Substitutions in a minibinder directed at a DUF4303 domain-containing protein

The target was a DUF4303 domain-containing protein from Bacteroidota.

Target sequence: MLNEELKDQILQTKLVYLNGYLASLAAINSFSVIGMNYKLFAYNFSDGNIEGAIQNNSYELFGVYPNDWDVELTEVKDWKERLEIELVKPVMQQPSILSDKENETIRDLKSRIKNSINDFITLLEKEFAEISTNIYESTVTKGGFYRIMGIDLVFEIEETKIIFLQILGND

Starting binder sequence: MSEFTITDRQKIALVAFEELFDDFIDFLQELLDDDDDDDDDRKEYLKELIEILKDAREQLKSALEQ

All structures and effects on binding described here were predicted by computation, and none was measured.

1. The first trial changed alanine 56, in the binder's second helix, to glycine. The alanine had only grazed target Ala23, Ser24 and Ala27. Computed binding went up, and the variant became the working design. The Gly56 backbone formed a hydrogen bond to target Ser24, while binder Phe4 gained contact with target Tyr17 and Glu127, and binder Tyr45 with target Ile34. Removing the methyl group may have let the helix settle closer to the target.

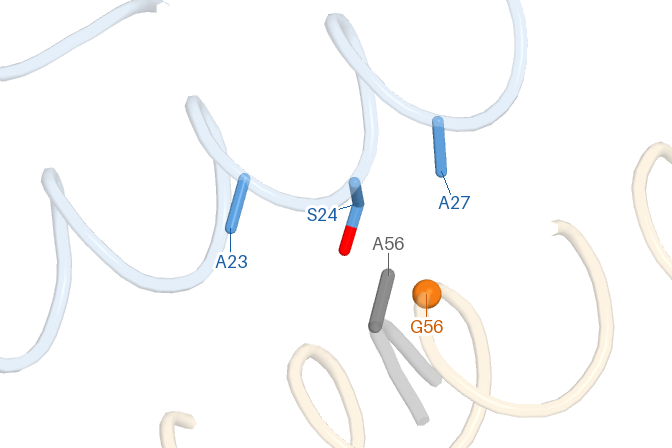
Alanine 56 to glycine near target Ala23, Ser24 and Ala27, with the old residue in gray, the new one in orange and the target's residues in blue. Dashes in these pictures mark polar contacts in a single prediction; only those that persist from model to model count as bonds in the text.

2. Phenylalanine 4, a binder loop residue lying against target Thr13, Lys14, Tyr17 and Glu127, was changed to lysine. The variant was predicted to bind worse and was set aside. Lys4 found no lasting partner, despite the nearby glutamate. A flexible, charged side chain probably could not replace the broad packing surface of the ring.

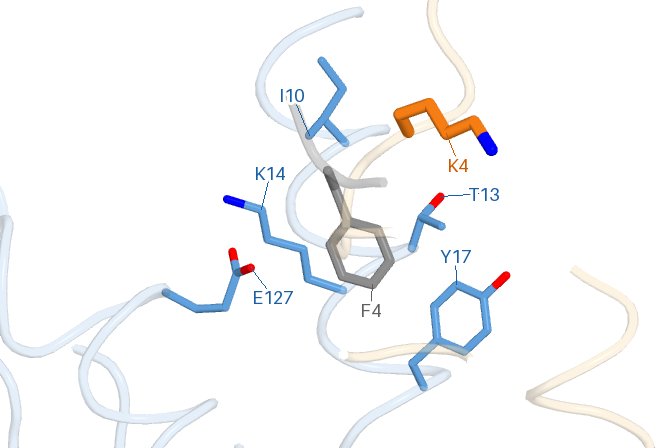
Phenylalanine 4 to lysine, with target Ile10, Thr13, Lys14, Tyr17 and Glu127.

3. Two substitutions were made together: phenylalanine 27 to leucine in the first helix and arginine 42 to tyrosine in the second. The phenylalanine had touched target Leu98 and Ile106, and the arginine had formed a salt bridge with target Glu102. Computed binding went down sharply, and neither was kept. The binder could no longer be placed reliably on the target. Loss of the charge pair was a plausible cause, but this trial could not separate the two substitutions.

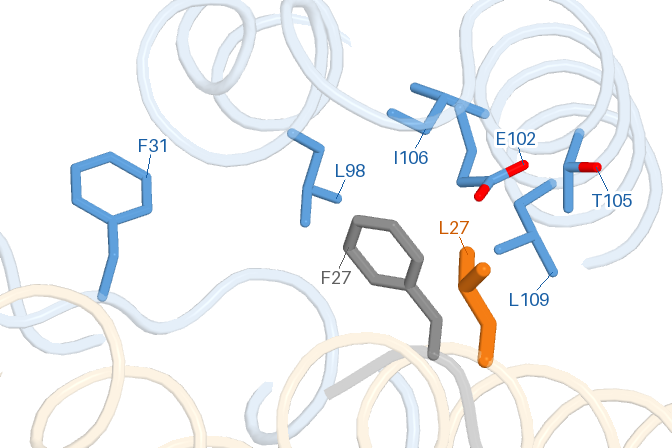
Phenylalanine 27 to leucine, with target residues including Leu98, Glu102 and Ile106.

4. In the first helix, leucine 14, which rested on target Tyr17 and Tyr21, was changed to phenylalanine. The substitution was predicted to be helpful and entered the working design. Phe14 met the same tyrosines, and its flat ring probably fitted this aromatic patch more fully. Binder Gln10 also gained a hydrogen bond to target Tyr17 and contact with target Leu123, and binder Phe21 reached target Ala27.

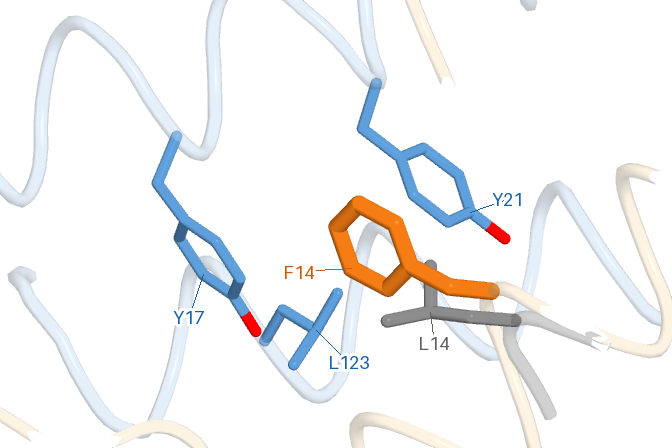
Leucine 14 to phenylalanine, with target Tyr17, Tyr21 and Leu123.

5. Phenylalanine 17 of the binder's first helix was changed to glutamate. Its ring had sat among target Tyr21, Ser24, Leu25, Ile28 and Ser116. The variant was predicted to bind far worse and was discarded. Glu17 still touched target Tyr21 and formed hydrogen bonds to it and to Ser24, but the bonds from binder Gln10 to target Tyr17 and from binder Gly56 to target Ser24 disappeared. The new hydrogen bonds probably could not repay the cost of losing nonpolar packing and partly burying a charge.

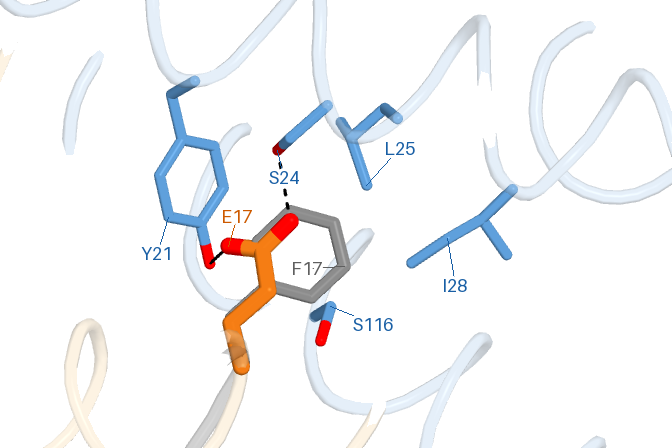
Phenylalanine 17 to glutamate, with target Tyr21, Ser24, Leu25, Ile28 and Ser116.

6. This trial combined threonine 5 to valine, in a loop, with tyrosine 45 to phenylalanine, in the second helix. The threonine had no consistent contact with the target, whereas the tyrosine lay against target Ile34 and Ile97. Computed binding was essentially unchanged, and the working design stayed as it was. Val5 remained unengaged, and Phe45 retained only Ile97, suggesting that the tyrosine hydroxyl contributed little.

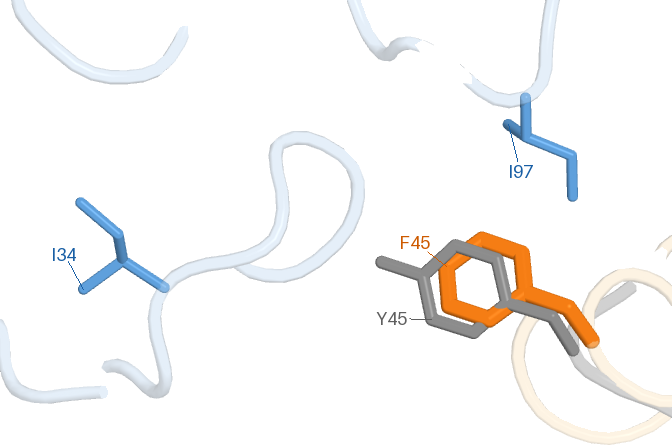
Tyrosine 45 to phenylalanine, with target Ile34 and Ile97.

7. Phenylalanine 24, which projected from the first helix into a pocket formed by target Ile28, Phe31, Ile106, Leu109 and Ile113, was changed to tyrosine. The substitution was predicted to be harmless, but it brought no gain and was not adopted. Tyr24 stayed against Ile28, Ile106 and Leu109 while losing Phe31 and Ile113. The retained aromatic ring apparently filled enough of the pocket for the added hydroxyl to be tolerated.

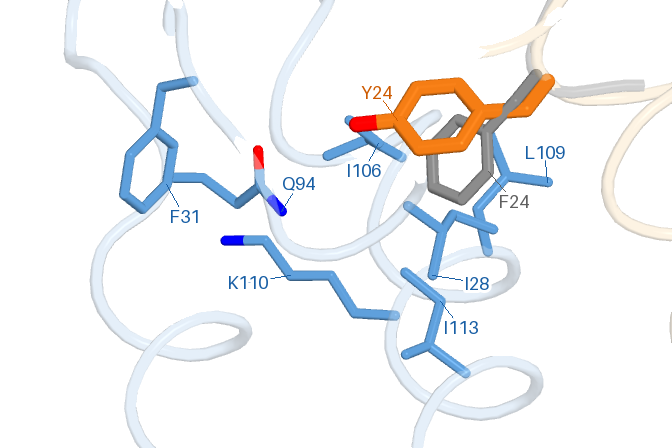
Phenylalanine 24 to tyrosine, with target residues including Ile28, Phe31, Ile106, Leu109 and Ile113.

8. Phenylalanine 27 to leucine was next tried alone, replacing the ring that touched target Leu98 and Ile106. Computed binding held level, and the working design kept its phenylalanine. Leu27 contacted target Thr105 and Ile106, so a smaller hydrophobic side chain seemed sufficient here. By inference, the large drop in trial 3 came from arginine 42 to tyrosine, either alone or through its combination with the leucine.

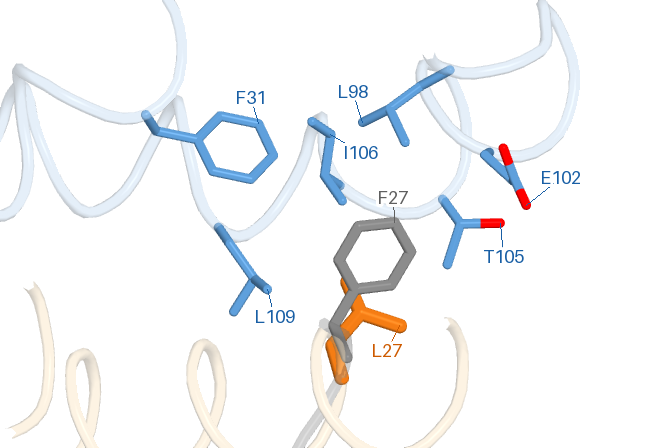
Phenylalanine 27 to leucine, with target residues including Leu98, Thr105 and Ile106.

9. Phenylalanine 24 was changed to proline, removing the ring from the pocket between target Ile28, Phe31, Ile106, Leu109 and Ile113. This was predicted to be very harmful and was not carried forward. The binder shifted on the target, leaving Pro24 against target Leu109 and Arg112 and separating binder Gln10 from target Tyr17 and Leu123. Proline lacks the backbone amide hydrogen used in helical bonding, so it probably distorted the helix as well as vacating the pocket.

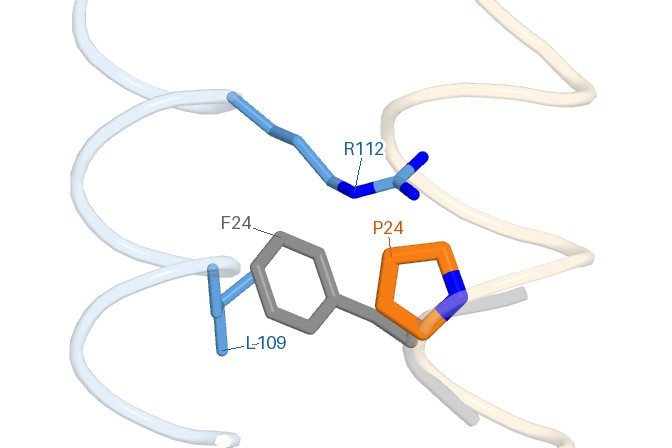
Phenylalanine 24 to proline, with target Leu109 and Arg112 and the earlier binder superimposed on the new pose.

10. Leucine 20, a first-helix residue surrounded by target Ile28, Leu109, Arg112 and Ile113, was changed to phenylalanine. Computed binding went down steeply, so the leucine stayed. Phe20 touched only Arg112, and the neighboring binder Phe24 lost contact with target Phe31. The space that held the leucine was probably too tight for a rigid ring, although the same exchange had been favorable at binder position 14.

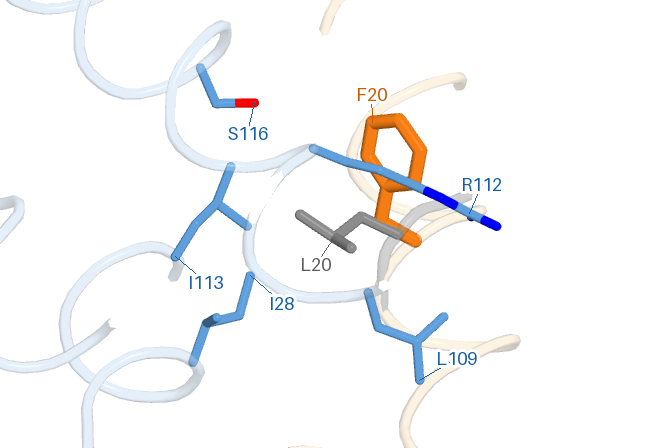
Leucine 20 to phenylalanine, with target Ile28, Leu109, Arg112, Ile113 and Ser116.

11. Phenylalanine 24 to leucine placed an aliphatic side chain where the ring had met target Ile28, Phe31, Ile106, Leu109 and Ile113. The resulting binder was predicted to bind worse and was dropped. Of those residues, Leu24 reached only Leu109. Hydrophobic character alone appeared insufficient, presumably because leucine lacked the reach and breadth to span the pocket.

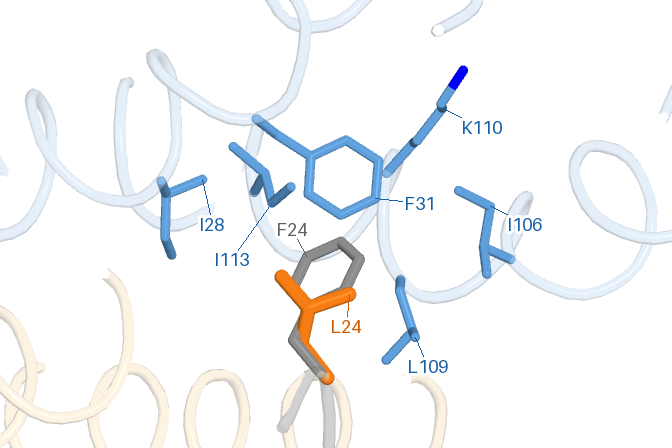
Phenylalanine 24 to leucine, with target residues including Ile28, Phe31, Ile106, Leu109 and Ile113.

12. Phenylalanine 14, which had lain against target Tyr17 and Tyr21 since trial 4, was changed to isoleucine. The substitution was predicted to be harmful, and the phenylalanine was retained. Ile14 merely brushed Tyr17, and a backbone hydrogen bond from binder Leu60 to target Ser24 was lost. Isoleucine branches close to the backbone and probably could not extend to the tyrosines as both leucine and phenylalanine had.

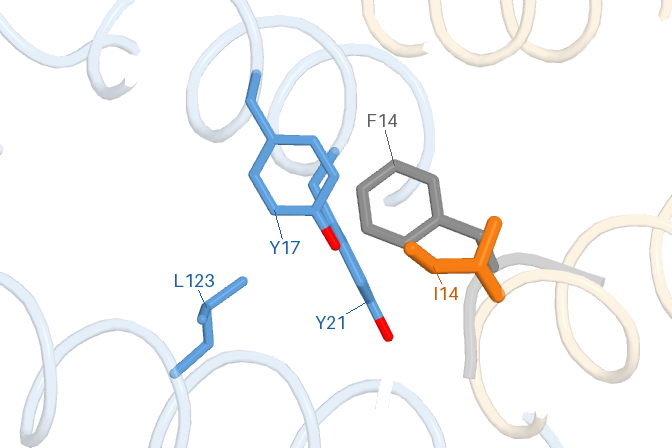
Phenylalanine 14 to isoleucine, with target Tyr17, Tyr21 and Leu123.

13. The second helix received two substitutions, leucine 46 to proline and alanine 63 to isoleucine. The leucine had contacted target Ile97, and the alanine target Tyr17 and Gly20. Together they were predicted to be very harmful, and both were rejected. Ile63 kept the alanine's partners, but Pro46 made no stable contact, and the salt bridge between binder Arg42 and target Glu102 broke. Disruption of the helix by proline seemed the likelier cause, though neither substitution was tested alone.

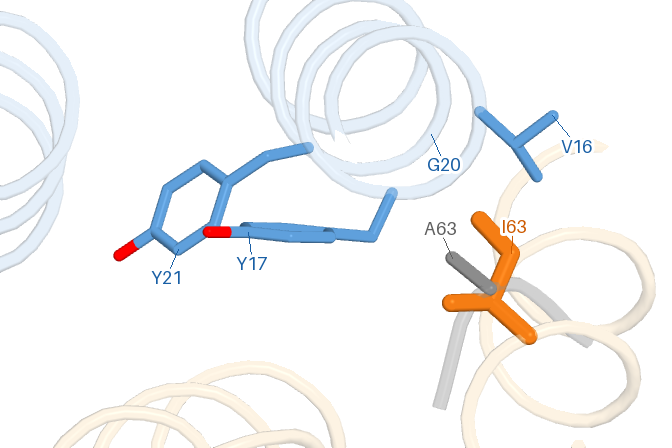
Alanine 63 to isoleucine, with target Val16, Tyr17, Gly20 and Tyr21.

14. Leucine 31, which leaned from the binder's first helix onto target Glu102, was changed to valine. The variant was predicted to bind about as well as the working design and did not replace it. Val31 still touched Glu102, while nearby binder residues gained some contacts and lost others. Resting against a charged residue probably demanded no exact hydrophobic shape.

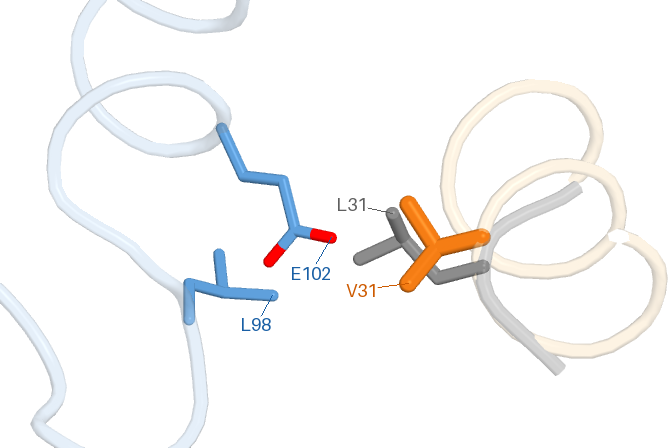
Leucine 31 to valine, with target Leu98 and Glu102.

15. Isoleucine 6 to methionine and glutamine 10 to arginine were introduced together in the first helix. The isoleucine had touched target Tyr17, while the glutamine had formed hydrogen bonds to target Tyr17 and Glu127 and rested on target Leu123. Computed binding went up, and both joined the working design. Met6 lay along target Lys126 and Glu127, and Arg10 packed against Tyr17 and formed a salt bridge with Glu127. The new charge pair and packing may have outweighed a possible repulsion from binder Arg9, now close to target Lys126, but the gain could not be assigned to either substitution alone.

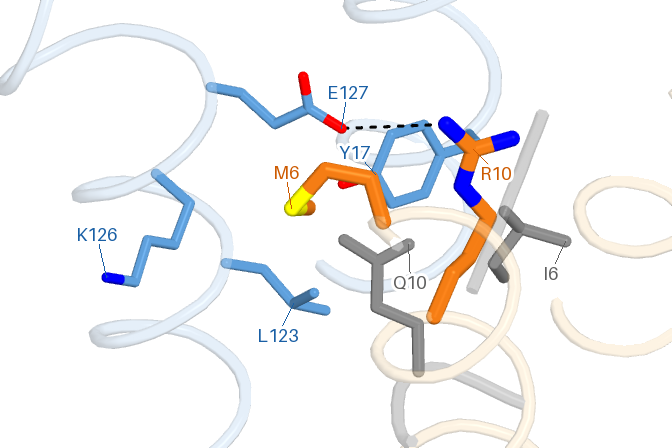
Glutamine 10 to arginine and isoleucine 6 to methionine, with target Tyr17, Leu123, Lys126 and Glu127.

16. Phenylalanine 24, still enclosed by target Ile28, Phe31, Ile106, Leu109 and Ile113, was changed to asparagine. This variant was predicted to bind far worse and was abandoned. No dependable arrangement of the complex emerged, so the new contacts could not be described. A small polar amide would be expected to underfill the pocket and find no hydrogen-bonding partner among its side chains.

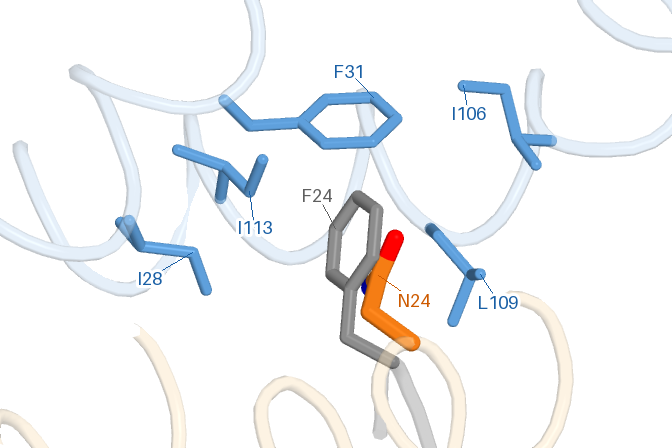
Phenylalanine 24 to asparagine, superimposed on the earlier design's pose, with target Ile28, Phe31, Ile106, Leu109 and Ile113.

17. Phenylalanine 24, in the same hydrophobic pocket, was changed to lysine. Computed binding went down by a wide margin, leaving the working design unaltered. Lys24 touched target Ile28 and Leu109 and formed a hydrogen bond to the Ile28 backbone, but it did not engage target Phe31, Ile106 or Ile113. As in trial 5, polar bonding seemed poor compensation for replacing a ring with a charge in nonpolar surroundings.

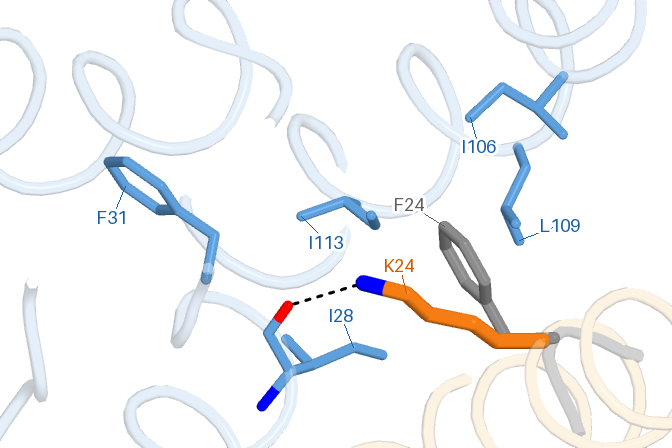
Phenylalanine 24 to lysine, with target Ile28, Phe31, Ile106, Leu109 and Ile113.

The best design overall was that of trial 15, which was predicted to bind far better than the starting binder. It carried isoleucine 6 to methionine, glutamine 10 to arginine, leucine 14 to phenylalanine and alanine 56 to glycine.

Final binder sequence: MSEFTMTDRRKIAFVAFEELFDDFIDFLQELLDDDDDDDDDRKEYLKELIEILKDGREQLKSALEQ

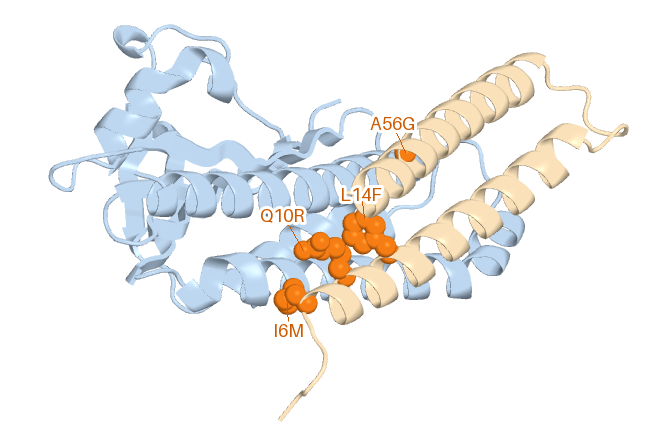
The whole final complex, with the target in pale blue, the binder in pale orange and the side chains that differ from the start as orange spheres.

Taken together, the predictions favored a binder whose first helix presented a closely fitted hydrophobic face, built on Phe14, Phe17, Leu20 and Phe24. Position 14 did best with an aromatic ring against target Tyr17 and Tyr21, and position 17 with a ring rather than a charge beside target Leu25 and Ile28. Position 20 favored leucine over the bulkier phenylalanine. Position 24 called for phenylalanine or tyrosine in the pocket around target Ile28, Ile106 and Leu109. Binder positions 27, 31 and 45 were more permissive and accepted somewhat smaller nonpolar residues.

Around this face, the predictions favored glycine at binder position 56, close to target Ser24, and the pairing of binder Met6 and Arg10 near target Glu127. They also supported keeping binder Phe4 and, less directly, the salt bridge from binder Arg42 to target Glu102. They disfavored charged or small polar residues in place of the interface rings, isoleucine at binder position 14, and proline within the helices, although the evidence for the second helix came only from a paired substitution.